A phenylalanine near the very start of the target's chain offered its ring to a binder, on a largely helical surface dotted with glutamates. The target was a DUF937 domain-containing protein, possibly just one domain of it, and the binder was a 63-residue helical minibinder. Every structure and outcome here was computed, and none was measured.

Target: MFEKLFMLVKNNAGTAVIDNPAIPVKYHEAVINEASSSIIEVLKNQLETGKVKDLIKFFQFSGIYNNSLVTSIINKFANKLNNFYGIEPASAMLAANSLITPVMEELVKESKDAKNTDFGLSNFISKLSGNRTDMSGLVNQMMVA

Starting binder: MSLLARHFLRFAKNLSPDEIVEYGEFFKKRFRHSLGPDELRIVDRIRAVARRALRDDDDDDDQ

A model of the two together, with the target as the first chain:
Amino acid sequence: MFEKLFMLVKNNAGTAVIDNPAIPVKYHEAVINEASSSIIEVLKNQLETGKVKDLIKFFQFSGIYNNSLVTSIINKFANKLNNFYGIEPASAMLAANSLITPVMEELVKESKDAKNTDFGLSNFISKLSGNRTDMSGLVNQMMVA
Amino acid sequence: MSLLARHFLRFAKNLSPDEIVEYGEFFKKRFRHSLGPDELRIVDRIRAVARRALRDDDDDDDQ
């Protein structure tokens, strides 16, 4: 899970990070990893607060436009860029929006690809829940219903 | 301590023991050339604690 998500972020990081003059070159690797961890943290929080249905709906039906989940990830990542990397708030917000939005679009596409078991919705939620069998059964029931 | 190592410590607090073992392996593989020996030892120590927790859960009381 972690390597696949990191590579997904890295593949979308060209404009937002690599070519971004507001982000020093020495921080590029850490910033890319911070983005992937921010995605995981927000998704895990959705599961821990009982919002599994909202998470499933995001992956099944969500465009990224006006989605509160994507906005939460963007804000979390931007705050980390400012607090831990010293990047000005406006620059951090622009970078986060430019990176997280296309990453989440591609993650949704990958989750629907029958050949990609790493990002299949049932497997992804199970891994975020600590690979518990009960979560896999719950997700499958929700997918059928 | 480097930004990468500081990130590992912050993020690991949000992970289960099995996730810490998996993430630690990914983290070392991806970033080993960017980490000093002391930082690698910290990652390994945290992974060892996580592995112990997994064994204690499995071996704690015969069912």

Each mutant was made from the best binder so far, called the template, and compared with it.

## Arg10→Lys + Arg30→Ala

The binder's Arg10, on helix 1, formed a salt bridge with the target's Glu34 and lay against Phe84. Arg30, on helix 2, paired with the target's Glu3 and touched Phe6. Predicted affinity fell sharply, and no reliable pose emerged. Alanine cannot form a salt bridge, and lysine may have been a poor stand-in for arginine's flat tip.

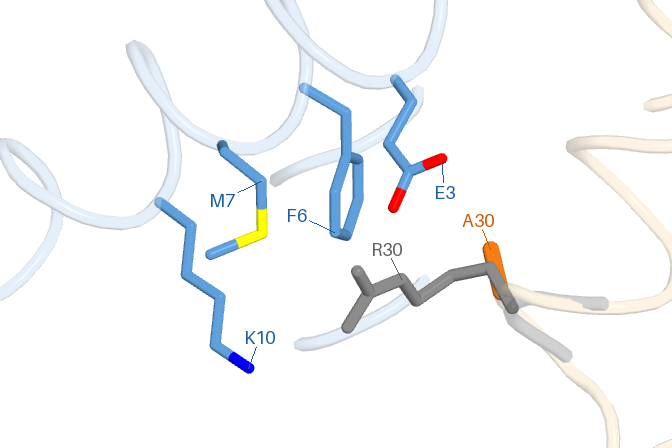
Arg30→Ala overlaid on the template's pose near target Glu3, Phe6 and Lys10, with the old side chain gray, the new one orange and target residues blue. Throughout, dashed lines are the polar contacts of just the one model drawn; the description keeps to bonds found in a majority of the models.

## Ser16→Thr + Phe26→Leu

Ser16, in a binder loop, grazed the target's Gly130, while Phe26 on helix 2 rested against the target's Phe2, Glu3 and Phe6. The calculation strongly disfavored this mutant and could not place it with confidence. Leucine may have covered the target's aromatic patch less well than a ring.

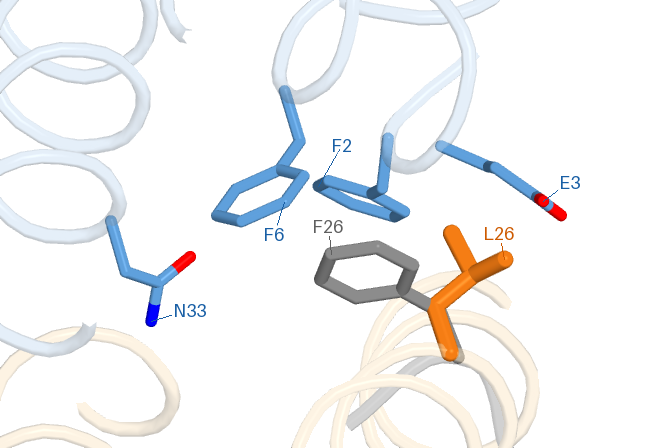
Phe26→Leu overlaid on the template's pose, beside target Phe2, Glu3 and Phe6.

## His7→Gln + His33→Lys

His7, on binder helix 1, hydrogen-bonded to the target's Asn33 and Ser37; His33 on helix 2 had no lasting contact. The result was a large predicted loss, with no dependable pose. Glutamine can make similar hydrogen bonds, so the contacts offered no clear explanation.

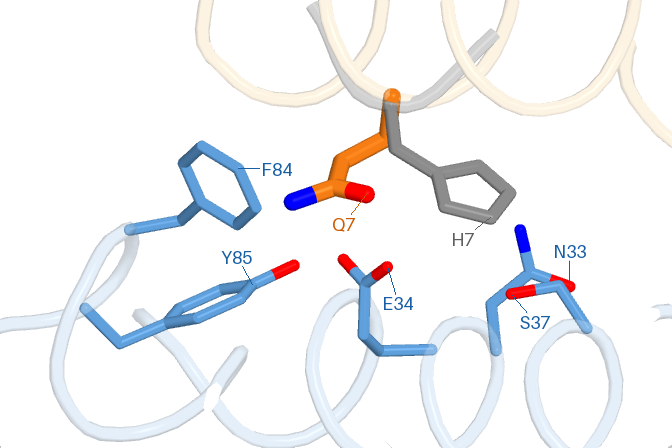
His7→Gln overlaid on the template's pose, near target Asn33, Glu34 and Ser37.

## Lys29→Leu + Phe31→Leu

On binder helix 2, Lys29 made no steady contact, and Phe31 sat against the target's Phe6, Glu29 and Asn33. By the model, this mutant was less likely to bind. Leu31 kept the same partners, but the binder's Arg30 left the target's Phe6, suggesting looser packing there.

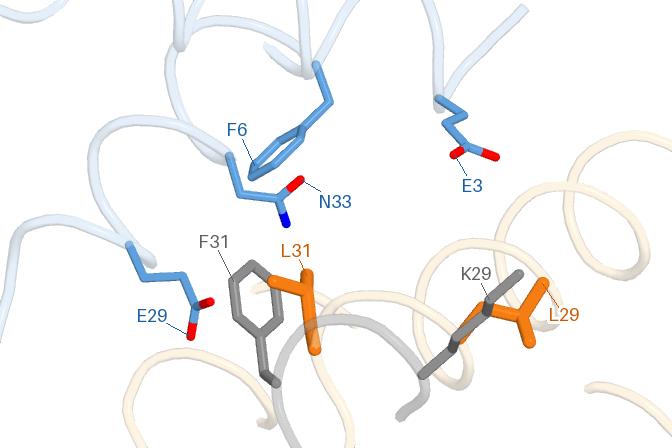
Lys29→Leu + Phe31→Leu, with target Phe6, Glu29 and Asn33.

## Phe11→Ser + Phe31→His

Phe11, on binder helix 1, covered the target's Phe2, Ser37, Ile40 and Glu41, while Phe31 adjoined the target's Phe6. Predicted affinity was lower. His31 kept its neighbors and hydrogen-bonded to the target's Asn33, but Ser11 only bonded to Ser37, and the binder's His7 traded its hydrogen bonds for one to Glu34. Serine was probably too small for the space.

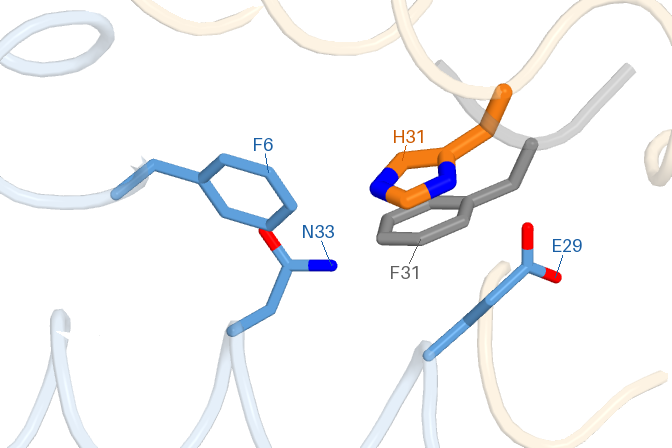
Phe31→His among target Phe6, Glu29 and Asn33.

## Leu4→Gln + Ser34→Lys

Leu4, on binder helix 1, touched the target's Ala30, and Ser34 on helix 2 hydrogen-bonded to the target's Glu29. The mutant was far less likely to bind, by the model, and its pose was uncertain. Glutamine may have suited the nonpolar alanine poorly, or lysine may have been too long.

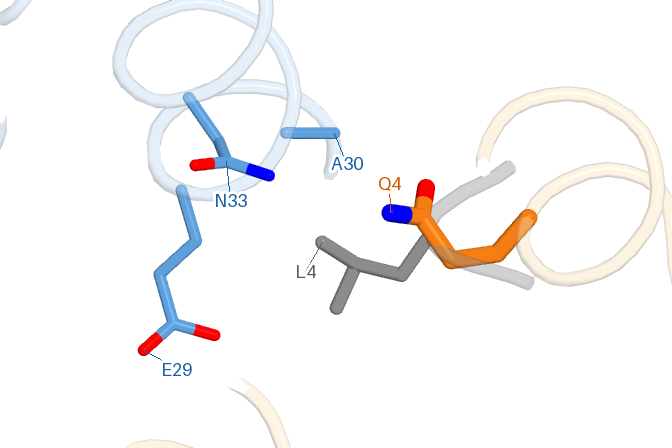
Leu4→Gln overlaid on the template's pose, beside target Ala30.

## Leu4→Trp + Glu19→Arg

Leu4 met the target's Ala30, and Glu19 on binder helix 2 formed a salt bridge with the target's Lys44. A large predicted loss followed, without a trustworthy pose. Tryptophan could have crowded the contact, and arginine could have repelled that lysine.

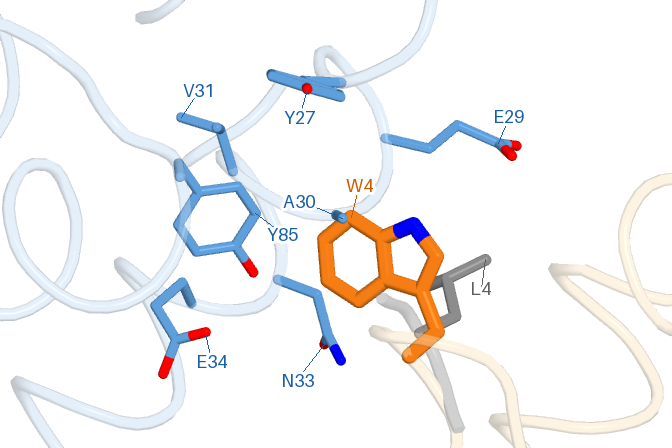
Leu4→Trp overlaid on the template's pose, near target Tyr27, Ala30 and Tyr85.

## Phe26→Ile + Phe31→Thr

Both binder rings lay against the target's Phe6. Replacing them was heavily disfavored by the calculation, which found no convincing pose. Smaller, beta-branched side chains probably covered less of the patch and suited the helix less well.

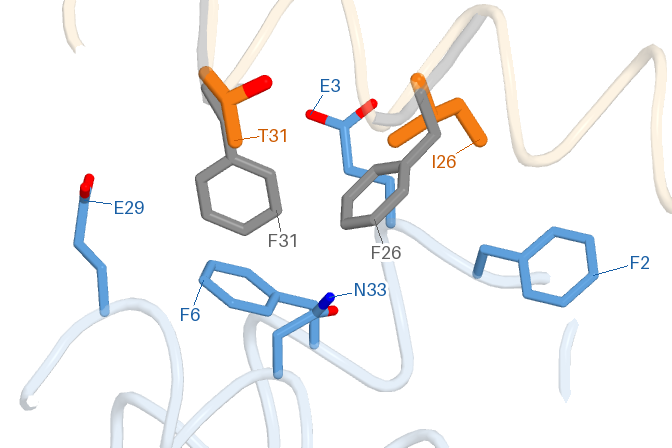
Phe26→Ile + Phe31→Thr overlaid on the template's pose, with target Phe2, Phe6 and Asn33.

## Arg10→Lys + Arg30→Val

These binder arginines paired with the target's Glu34 and Glu3, respectively. Predicted affinity was much lower, and the binder's placement was unreliable. Valine, like alanine, had no charge to offer Glu3, though the lysine substitution was common to both mutants.

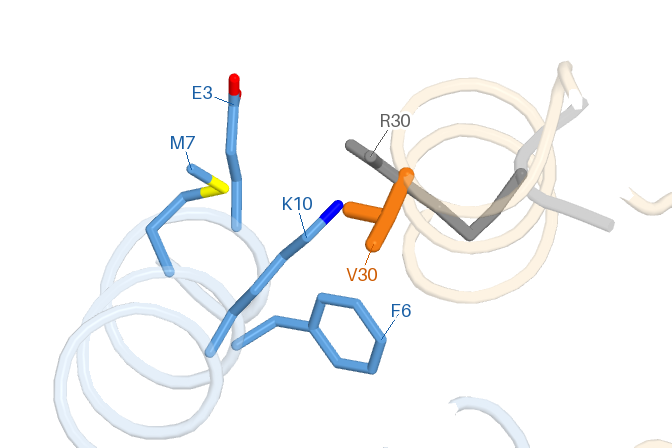
Arg30→Val near target Glu3, Phe6 and Lys10.

## Arg10→Tyr + Phe11→Lys

These helix 1 neighbors reached across the target from Glu34 and Phe84 to Ile40 and Glu41. The model made binding far less likely and settled on no credible pose. Tyrosine gave up the salt bridge, and lysine may have been ill suited to lying against Ile40.

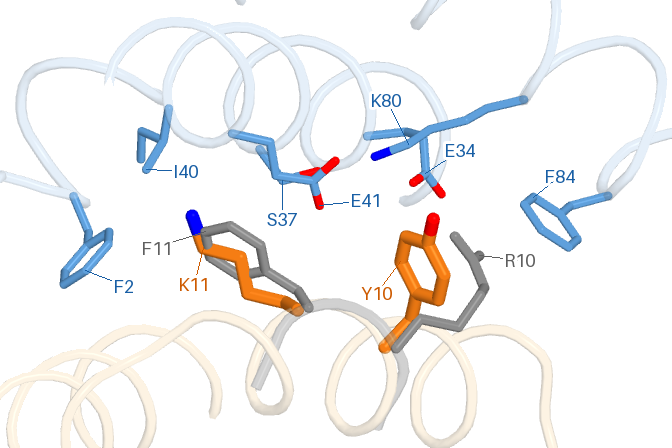
Arg10→Tyr + Phe11→Lys overlaid on the template's pose, with target Glu34, Ile40, Glu41 and Phe84.

## Arg10→Tyr + Arg30→Lys

The binder's Arg10 and Arg30 each met a target glutamate and a target phenylalanine. This pair of substitutions brought a steep predicted loss and no reliable pose. Keeping a positive charge at position 30 was not enough; arginine's combination of charge and a flat surface may have mattered at either site.

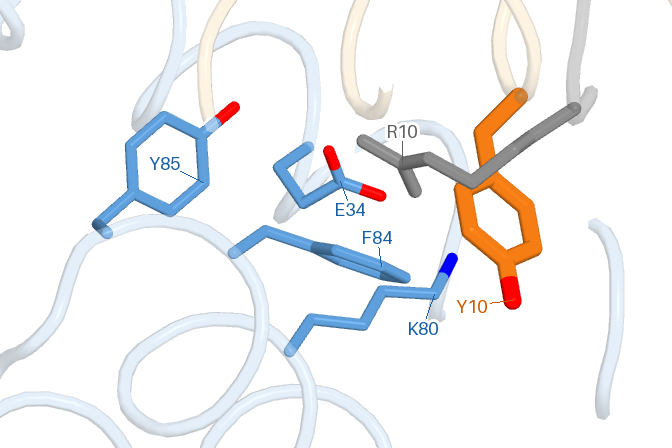
Arg10→Tyr near target Glu34, Lys80 and Phe84.

## Asn14→Thr + Glu19→Gln

Asn14, on binder helix 1, hydrogen-bonded to the target's Glu41, and Glu19 paired with the target's Lys44. The calculation favored this mutant, which became the template. Thr14 still touched Glu41 without the hydrogen bond, while Gln19 bonded to the backbone of the target's Lys127 and Leu128. Unlike glutamate, glutamine can donate to backbone carbonyls, which may have outweighed the lost salt bridge, though neither substitution was tested alone.

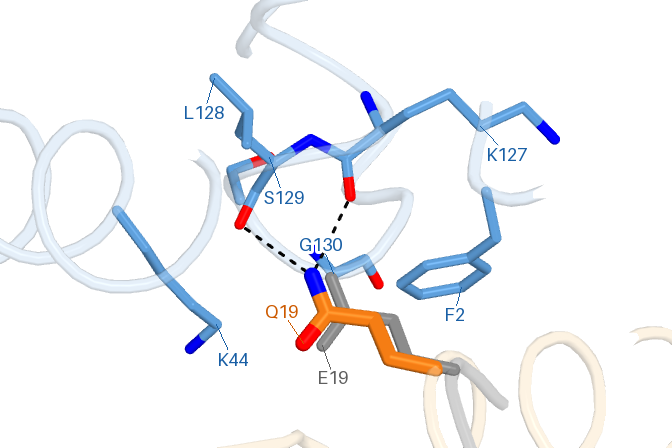
Glu19→Gln with target Lys44, Lys127 and Leu128.

## His7→Gln + Phe11→His

The binder's His7 bonded to the target's Asn33 and Ser37, and Phe11 covered Phe2, Ser37, Ile40 and Glu41. This was a predicted gain, and both substitutions were carried forward. Gln7 preserved the hydrogen bonds. His11 gave up the target's Phe2 but kept the other neighbors and hydrogen-bonded to Glu41, so a compact polar ring may have suited this mixed surface. Gln7 had fared badly alongside Lys33, so its effect evidently could not be read from one pairing.

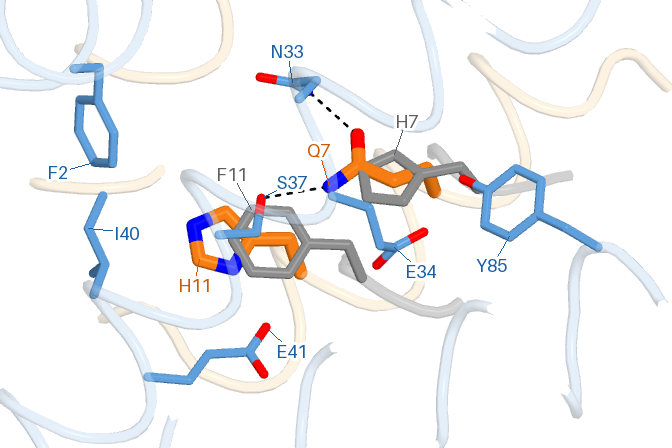
His7→Gln + Phe11→His, with target Asn33, Ser37, Ile40 and Glu41.

## His11→Lys + Pro17→Tyr

The binder's His11 bonded to the target's Glu41, and Pro17, at the start of helix 2, nestled against the target's Thr133 and Met135. Predicted affinity dropped steeply, leaving the pose uncertain. Lysine may again have packed poorly at position 11, or tyrosine may have been too bulky in proline's place.

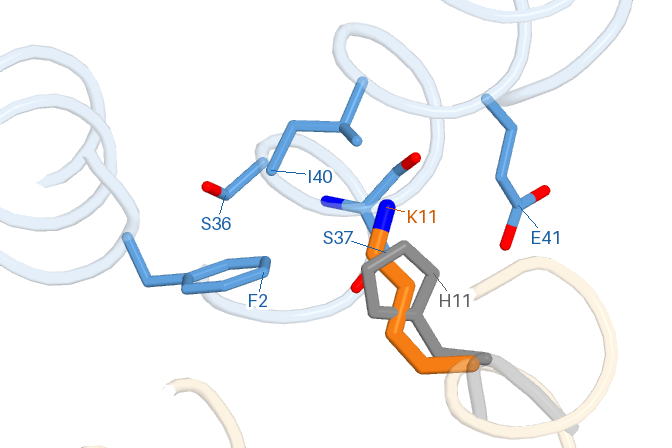
His11→Lys overlaid on the template's pose, near target Ser37, Ile40 and Glu41.

## Phe26→Leu + Phe27→Val

On binder helix 2, Phe26 lay against the target's Phe2, Glu3 and Phe6, whereas Phe27 only brushed Asn33. The mutant was strongly disfavored by the calculation. Neither new residue held a contact, and the binder's Gln7 and Ser16 lost hydrogen bonds to the target's Ser37 and Asn131. Removing both rings may have unsettled the whole binding face.

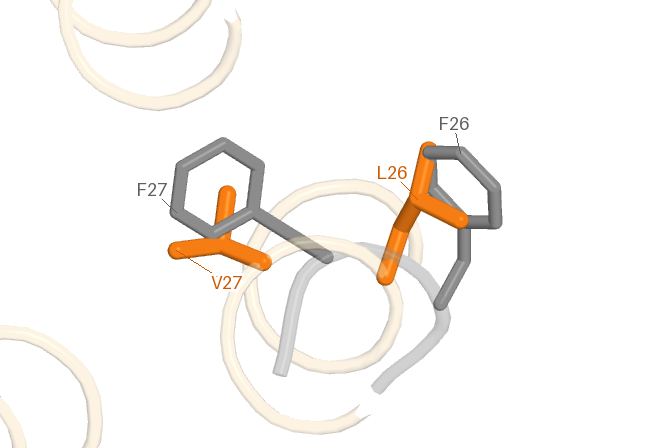
Phe26→Leu + Phe27→Val, with the old binder overlaid on the new pose and no target residue near enough to draw.

## Ser16→Glu + Asp18→Asn

In this template, the binder's Ser16 and Asp18 both touched the target's Gly130 and hydrogen-bonded to the backbone of Asn131. Predicted affinity was essentially unchanged, and the template stayed. Both bonds disappeared and Glu16 approached the target's like-charged Glu48, while the binder's Leu15 gained contact with Lys44. Those loop bonds therefore seemed dispensable.

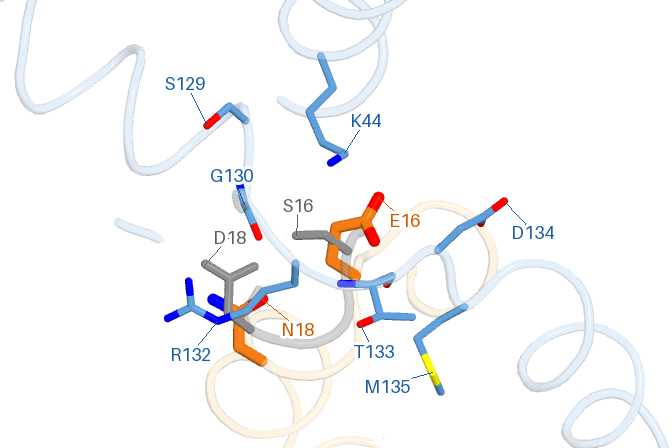
Ser16→Glu + Asp18→Asn beside target Gly130, Arg132 and Thr133.

## His11→Tyr + Tyr23→Phe

His11 bonded to the target's Glu41; Tyr23, on binder helix 2, touched the target's Phe2 and hydrogen-bonded to Asn33. By the model, binding became much less likely, with no dependable pose. Phenylalanine lacked the hydroxyl for that bond, and tyrosine may have been too long for position 11.

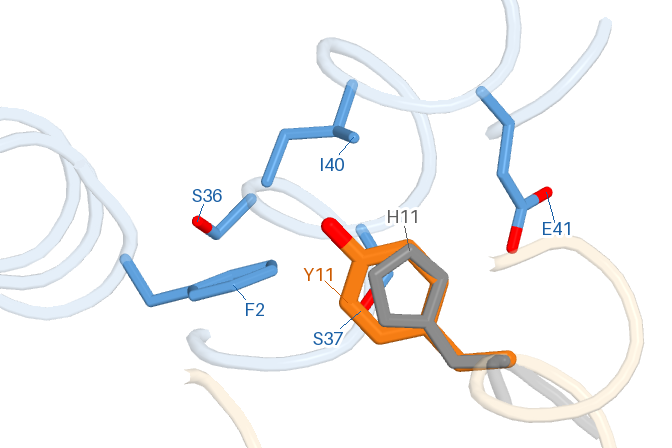
His11→Tyr overlaid on the template's pose, near target Ser37, Ile40 and Glu41.

## Lys13→Trp + Gln19→Met

Lys13, on binder helix 1, lay along the target's Ser136 and Val139 and hydrogen-bonded to Asn140. Gln19 bonded to the target's Lys44 and the backbone of Lys127 and Leu128. The outcome was a predicted loss. Trp13 made no steady contact, and Met19 touched the target's Phe2, Lys44 and Leu128 without hydrogen bonds. Nonpolar packing apparently did not repay the lost polar contacts.

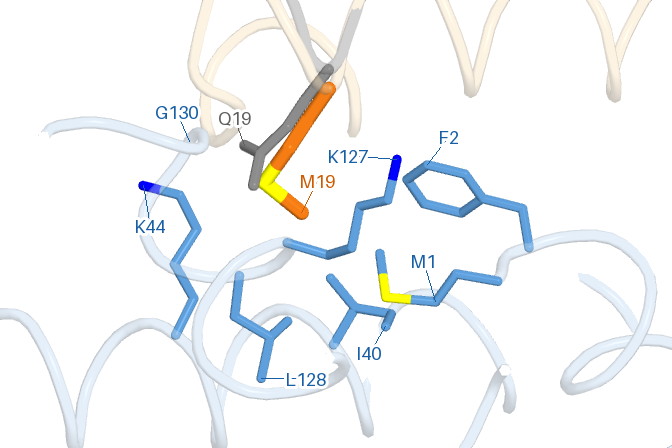
Gln19→Met with target Phe2, Lys44, Lys127 and Leu128.

## What the predictions favor

The best design carried His7→Gln + Phe11→His + Asn14→Thr + Glu19→Gln. Its predicted affinity was much higher than the starting binder's, and its interface was modelled with confidence.

Best binder: MSLLARQFLRHAKTLSPDQIVEYGEFFKKRFRHSLGPDELRIVDRIRAVARRALRDDDDDDDQ

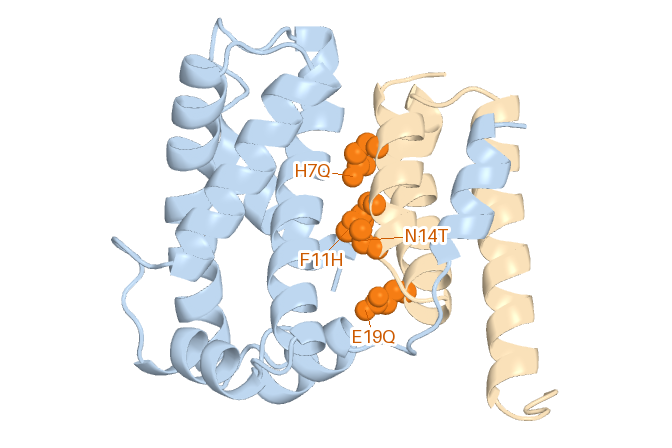
The final complex, with the target pale blue, the binder pale orange and side chains that differ from the start as orange spheres.

Substitutions always came in pairs, so preferences at single positions remain inferences. The predictions favored aromatic residues at binder positions 23, 26 and 31 over the target's Phe2 and Phe6, with Tyr23 also bonding to Asn33. They favored arginines at 10 and 30 for the target's Glu34 and Glu3, and leucine at 4 against Ala30.

On the polar surfaces, they favored hydrogen bonding: glutamine at binder position 7 for the target's Asn33 and Ser37, histidine at 11 for Glu41, and glutamine at 19 for the backbone of Lys127 and Leu128. Binder positions 16 and 18 looked tolerant. The changes to avoid, by the model, were shrinking the helix 2 phenylalanines, replacing the paired arginines, and putting serine, lysine or tyrosine at 11, or arginine or methionine at 19.